# Designing a minibinder for a STAS/SEC14 domain-containing protein

The target is a STAS/SEC14 domain-containing protein from Gammaproteobacteria.

Target sequence: MVNKKFSAHGDVHAHFLQERRILSISLSGPFNLEFILKYQRVVGAEREKIQVPCWASLVNVHGLALAPMEATADAQLIVDEAVDSGLVATAVVLHETEGLALQQKFWSKIYDASTLPFQFFSDSSAASDWLVEKIASGMQRHNVYQSRNITR

Starting binder sequence: MTFDEFYEKVSKKGNYNDPEDTDFTISDLDEVIEENPDLEVDAYREGDYIVAHASLDGKEMEAYFRIK

Predicted structure:
Amino acid sequence: MVNKKFSAHGDVHAHFLQERRILSISLSGPFNLEFILKYQRVVGAEREKIQVPCWASLVNVHGLALAPMEATADAQLIVDEAVDSGLVATAVVLHETEGLALQQKFWSKIYDASTLPFQFFSDSSAASDWLVEKIASGMQRHNVYQSRNITR
Amino acid sequence: MTFDEFYEKVSKKGNYNDPEDTDFTISDLDEVIEENPDLEVDAYREGDYIVAHASLDGKEMEAYFRIK
Repeated sequence: MVNKKFSAHGDVHAHFLQERRILSISLSGPFNLEFILKYQRVVGAEREKIQVPCWASLVNVHGLALAPMEATADAQLIVDEAVDSGLVATAVVLHETEGLALQQKFWSKIYDASTLPFQFFSDSSAASDWLVEKIASGMQRHNVYQSRNITR
Repeated sequence: MTFDEFYEKVSKKGNYNDPEDTDFTISDLDEVIEENPDLEVDAYREGDYIVAHASLDGKEMEAYFRIK
């Protein structure tokens, strides 16, 4: 047996948009458990390039994006790690309208376990505008903290 | 429809674990979810169907929904 390139199911692409401070993530489902490792590798590598204190993620989801229940716990850990590294908001765009409420419920399980602001959008442009606002608010809080911390 | 209405329909027909007998569609599942925000749903795709385990207020069921 030589077909080892089928161990993960699902596609992921990530690119950090430096000007807007948005990590753009594109996903295509359905997903298996092995996909979580692929996601961590691809997205993690792009996250390591981020050198700003506040940034946001735009997640574009294609196909009927459902995963096994075990994937939810791993995804929650990934979100927690991203928040620790400066993630201030996530926007999720679900492009498949079939089963939209079902998909929203699945994705909400990932984010509702955290304090991270998140929102669903039907349009990437509206999502990006919302994220830019969240980044600006995060930077304002960061700058106020820095200006008030005058040490001896 | 409400989850109680859905539960009654599935229980009355006795076919909620048979994808060939289901009259439910993914749109019906979405409606149940939208009308019942506290509903717990764990679902996955099996070919042309969604298999959903749903529970609310101590009632649990598993049913098949056609993907149109």

All structures, and the effects of all sequence changes, are inferred from computational predictions rather than measured.

## The second helix and its neighbouring strands

The first mutant is D30E+D42W+I67F. In the binder's second helix, D30 lies against target G99 and A101 and hydrogen-bonds to the backbone of target L100, A101 and L102. Binder D42, in the first strand, touches target M69, and loop residue I67 grazes target E98. Predicted binding is far weaker, with no reliable bound arrangement. The longer glutamate may overshoot the backbone, but any of the three changes could be responsible.

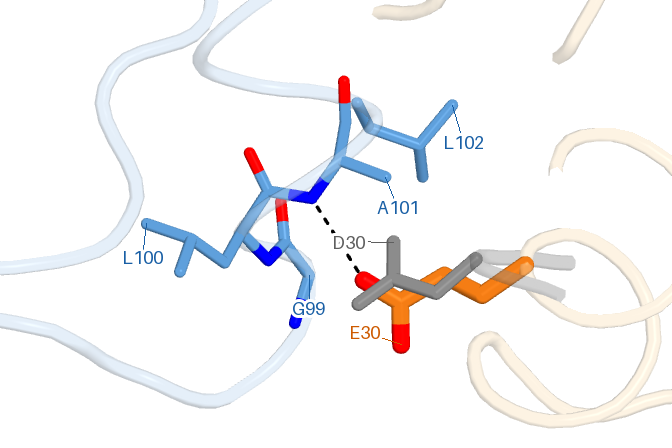
D30E beside target G99 to L102, with the old side chain in gray, the new one in orange and target residues in blue. Throughout, dashed lines are the polar contacts of just the one model drawn; the text counts only contacts that most of the models share.

D30M alters only that backbone-binding aspartate. The calculation strongly disfavors it and cannot place the binder with confidence. Target L100 to L102 begin a helix, where backbone NH groups typically need hydrogen-bond acceptors, and methionine is probably a poor substitute for a carboxylate.

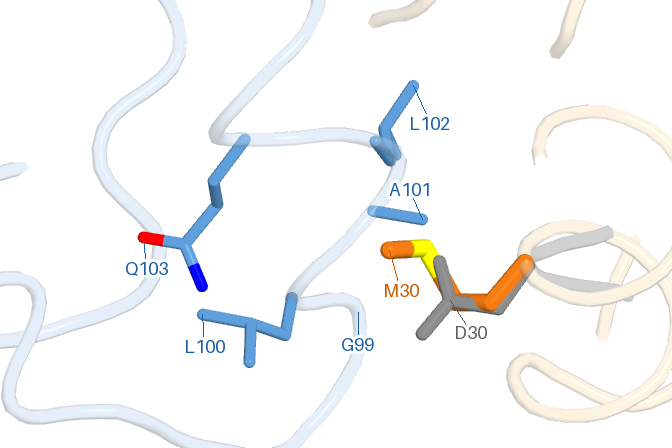
D30M, overlaid on the earlier design's pose, beside target G99 to Q103.

Y7R+D30N+I50V revisits the aspartate, along with Y7, a first-helix residue with no lasting target contact, and I50, which touches target L64 from the second strand. This mutant is predicted to bind more tightly and becomes the parent sequence, on which subsequent changes are made. N30 keeps the aspartate's contacts, V50 meets target L66, and R7 stays clear of the target. Binder S27 gains a hydrogen bond to target E98, while binder Y44 and I67 settle against target A67 and L64, respectively. The gain cannot yet be assigned to one change.

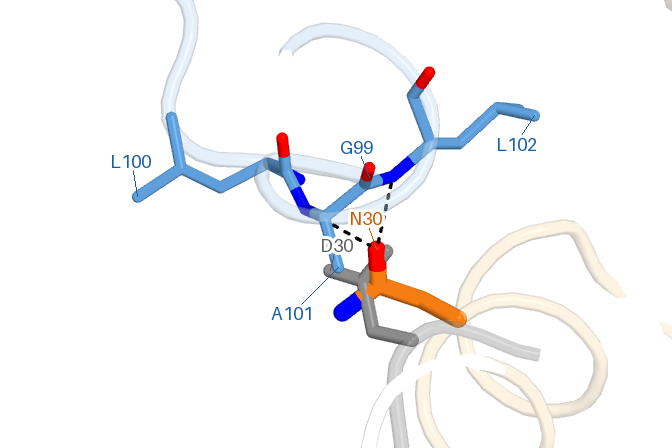
D30N beside target G99, L100, A101 and L102.

N30Q lengthens the amide that bonds to the target's L100 to L102 backbone. It is expected to reduce affinity sharply, and no dependable complex emerges. Since the functional group is unchanged, the site appears sensitive to side-chain length.

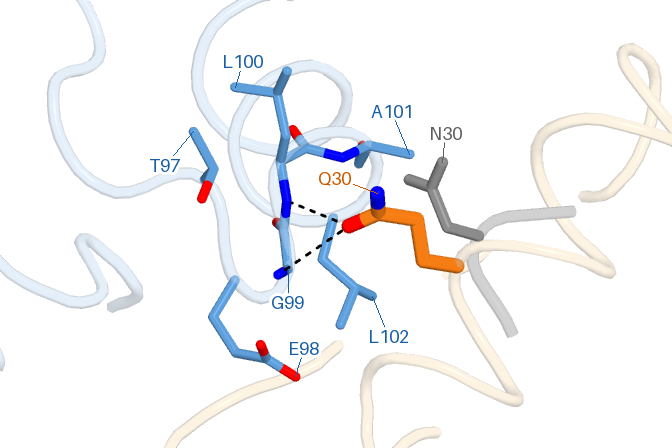
N30Q beside target T97 to L102.

E34G+Y44D+R45K spans helix and strand. Binder E34 brushes target A101, Y44 rests on target A67 and P68, and R45 on target P30. Predicted binding is much weaker, and the binder's position becomes uncertain. Glycine may loosen the helix, and aspartate sacrifices an aromatic packing surface, but their effects are not separable from that of the lysine.

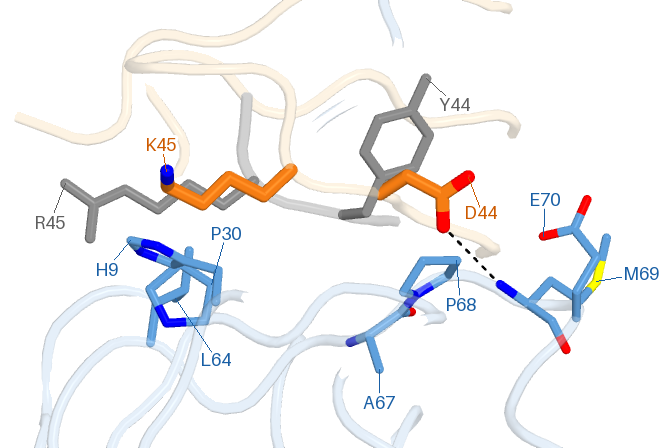
Y44D and R45K near target P30, L64 and A67 to E70.

N30S shortens the side chain facing the start of the target helix. This mutant is predicted to bind more weakly, although it still docks. Serine bonds to the backbone of target G99 and L102, but no longer to L100 or A101, suggesting that a small hydroxyl only partly replaces the amide.

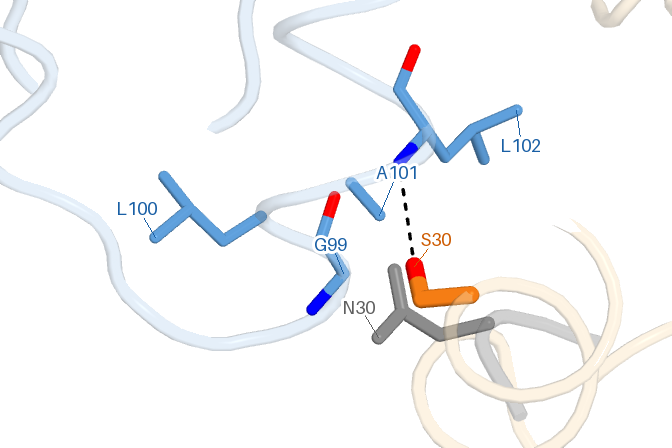
N30S beside target G99 to L102.

## Around target L64 and K109

In the binder's second helix, I26 lies against target L64 and E98. The calculation heavily disfavors I26R and finds no convincing complex. Although the glutamate offers a possible charge partner, a long, charged side chain probably fits poorly beside the leucine.

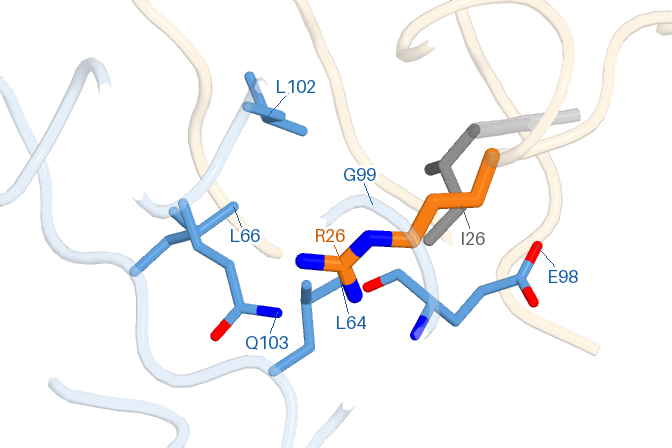
I26R, overlaid on the earlier design's pose, near target L64, L66, E98 and L102.

I26S exchanges the same isoleucine for a small polar residue. Predicted binding is again far weaker, without a well-defined placement. Together, the two mutants suggest that this position needs nonpolar bulk against target L64.

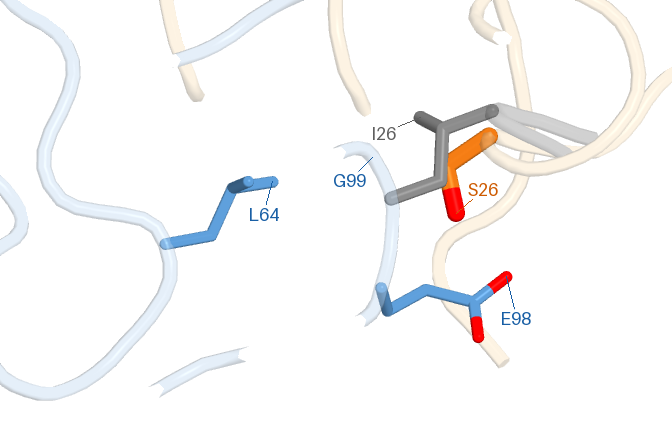
I26S, overlaid on the earlier design's pose, near target L64, E98 and G99.

I67V trims the binder loop residue that also touches target L64. Expected affinity is essentially unchanged, and the parent sequence is retained. Valine only just reaches the leucine, so close contact here seems dispensable.

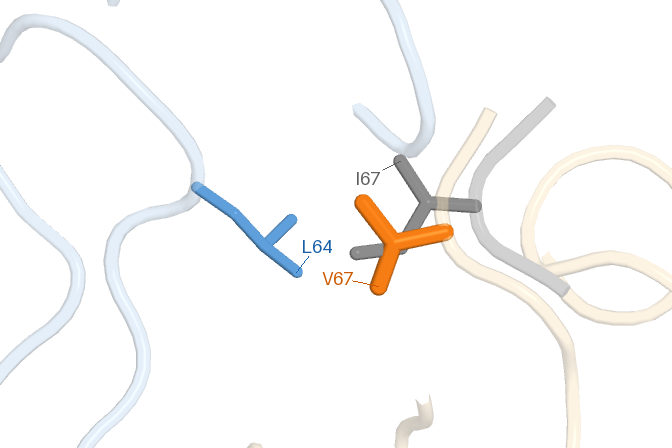
I67V beside target L64.

E40D shortens a first-strand residue with no persistent target contact. The change is expected to enhance affinity and enters the parent sequence. D40 forms a salt bridge with target K109, as binder D42 also does in this complex. Binder I26 gains target L102, and Y44 trades target A67 for M69. The shorter side chain probably presents its charge to the lysine more steadily.

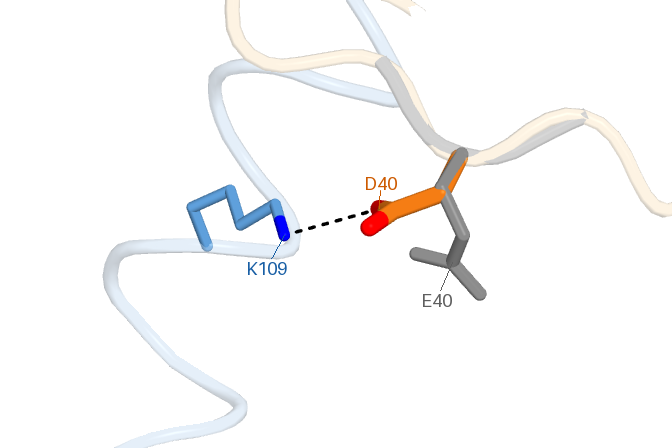
E40D beside target K109, with the old binder overlaid on the new pose.

I67F places an aromatic ring where isoleucine meets target L64. Predicted binding is weaker. Phenylalanine still touches the leucine, but binder Y44 loses target M69, so the extra bulk may nudge the binder out of position.

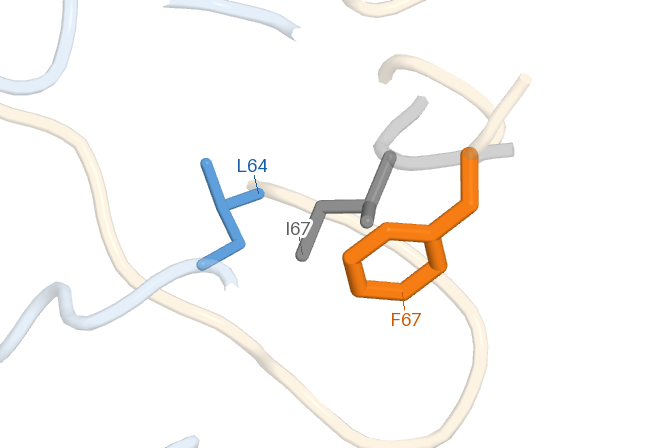
I67F beside target L64.

## The first strand and the adjoining helix

I26L+D42V+R45F alters three contact residues. Binder I26 touches target L64 and L102, and D42 pairs with target K109. R45 lies along target P30, L66 and A67, with a backbone-to-backbone hydrogen bond to A67. The mutant is predicted to bind far more weakly. L26 trades target L102 for G99, V42 meets target M69 instead of the lysine, and F45 lacks the backbone bond. Binder S27 also loses its bond to target E98. The interface appears to have shifted, with no single change identifiable as the cause.

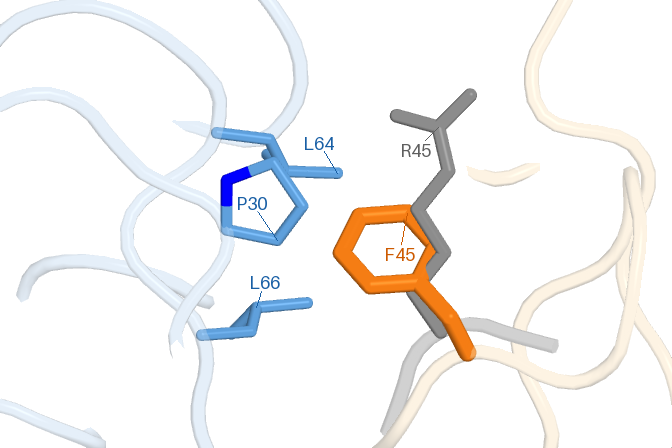
R45F near target P30, L64 and L66, with the old binder overlaid on the new pose.

N30V+L39W+D40S replaces the backbone-binding asparagine, the binder loop residue whose main chain bonds to target K105, and an aspartate paired with target K109. A large reduction in affinity is expected, and no credible complex forms. Valine cannot hydrogen-bond through its side chain and serine cannot form a salt bridge; either loss, or the bulky tryptophan, could contribute.

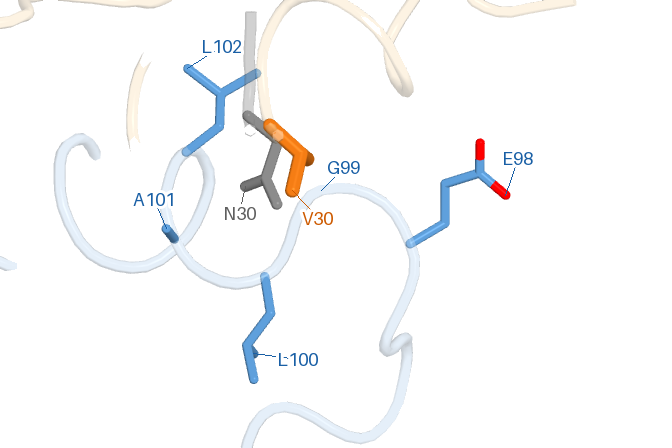
N30V, overlaid on the earlier design's pose, beside target E98 to L102.

R45F alone replaces the arginine lying along target P30, L66 and A67. Predicted binding is about the same, so the parent sequence stands. Phenylalanine preserves those contacts and the backbone bond, and also reaches target F31. The positive charge thus seems unnecessary, and the outcome of I26L+D42V+R45F probably reflects the other changes or their combination with this one.

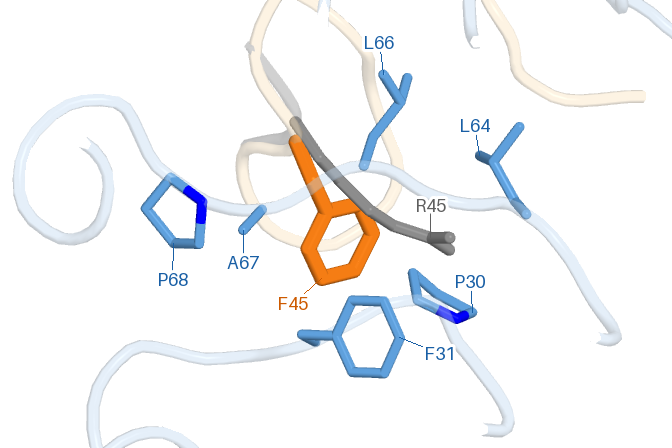
R45F among target P30, F31, L64 and L66 to P68.

E34Q neutralizes the binder helix residue that skims target A101. The calculation disfavors it. Glutamine makes the same marginal contact, and although binder Y44 loses target M69, the local contacts do not explain the result.

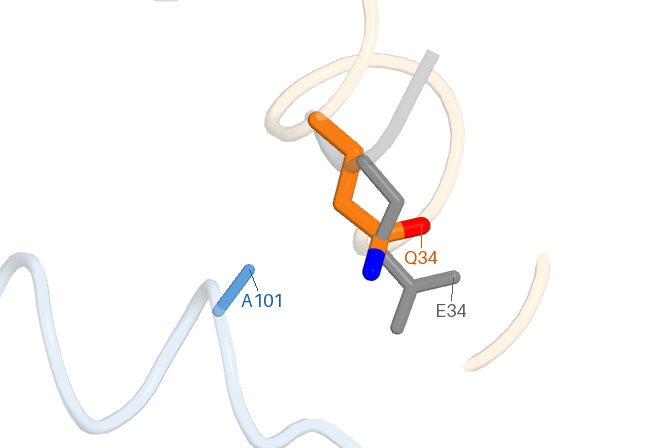
E34Q beside target A101.

In P37E+A43M+V50I, the original binder loop residue P37 lightly touches target K105, strand residue A43 grazes target L102 and F106, and V50 rests on target L66. Predicted binding is much weaker, with no trustworthy docked structure. Larger side chains at 43 and 50 may crowd the interface, or losing proline may alter the loop.

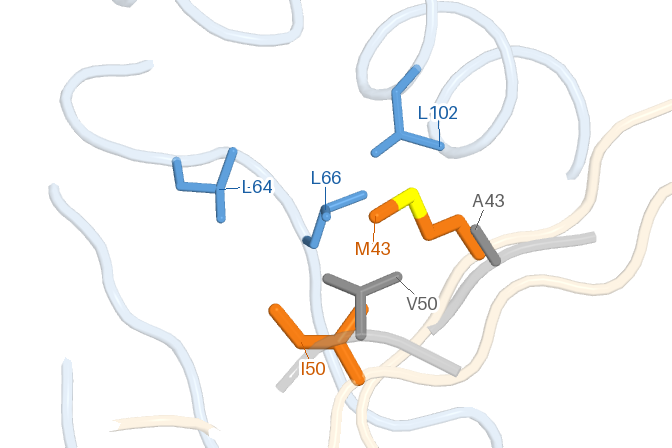
A43M and V50I, overlaid on the earlier design's pose, near target L64, L66 and L102.

N30D restores the starting residue opposite the target's L100 to L102 backbone. It is expected to reduce affinity, which suggests that asparagine contributed to the earlier gain from Y7R+D30N+I50V. Both residues make the same contacts, so these do not explain the preference. A neutral amide may be easier to bury, especially near the target's acidic E98.

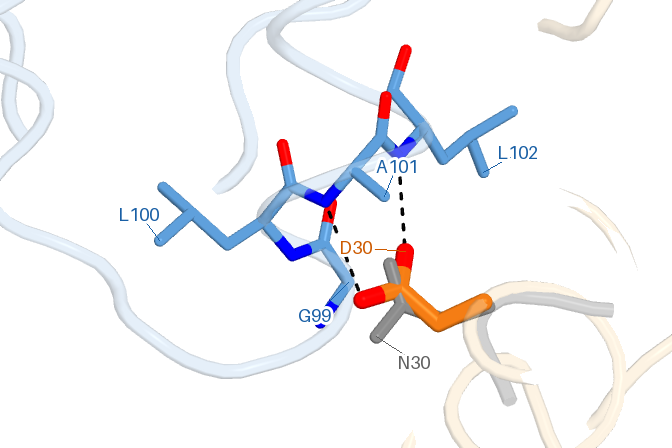
N30D beside target G99 to L102.

R45L puts a branched aliphatic residue in place of the arginine alongside target P30, L66 and A67. It is favored by the calculation and joins the parent sequence. Leucine keeps those contacts and the backbone bond, and adds target P68. Since phenylalanine brought no gain, leucine's shape probably matters as well as its nonpolar character.

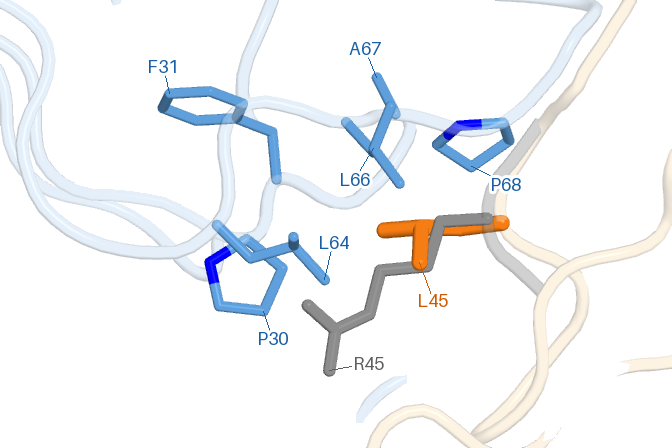
R45L among target P30, F31, L64 and L66 to P68.

V41Q alters a binder strand residue only loosely in contact with target L102, K105 and K109. This mutant is predicted to bind more weakly. Glutamine lies against target K105, while binder I33 loses its contact with that lysine. The longer side chain may displace its neighbour, and it is also less suited to a strand than valine.

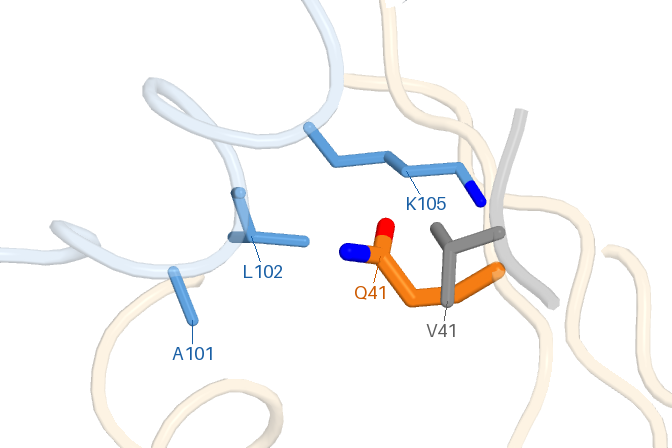
V41Q near target A101, L102 and K105.

## The interface as a whole

The best design carries Y7R+D30N+E40D+R45L+I50V. Its interface is modelled with confidence, and its predicted binding is far stronger than that of the starting binder.

Final binder sequence: MTFDEFREKVSKKGNYNDPEDTDFTISDLNEVIEENPDLDVDAYLEGDYVVAHASLDGKEMEAYFRIK

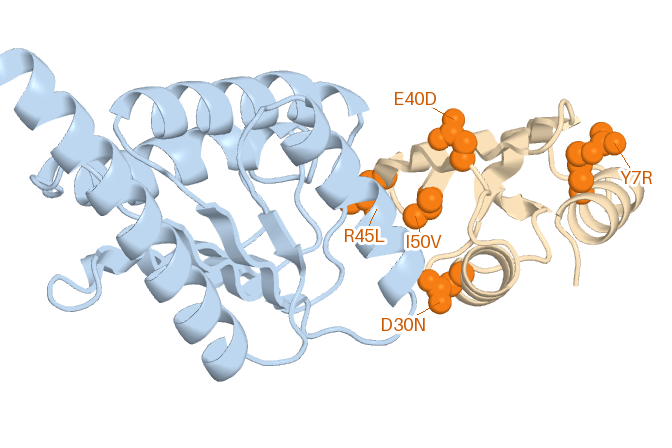
The final complex, with the target in pale blue, the binder in pale orange and side chains that differ from the start as orange spheres.

The predictions favor a short, polar side chain at binder position 30, ideally asparagine, to engage the backbone of target L100 to L102. Aspartate and serine serve less well, and longer or nonpolar residues are best avoided. Around it, binder I26, L29 and I33 supply nonpolar contact with target L102, and S27 bonds to target E98. Position 26, which also covers target L64, favors isoleucine over arginine or serine.

Along the binder's first strand, the predictions favor aspartate at 40, which shares target K109 with D42, and leucine at 45, against target P30 and L66 to P68. Between them, Y44 covers target P68, M69 and F106, while the main chains of binder L39 and L45 bond to target K105 and A67, respectively. At the margins, the calculation prefers isoleucine or valine to phenylalanine at binder position 67, and disfavors glutamine in place of E34 or V41.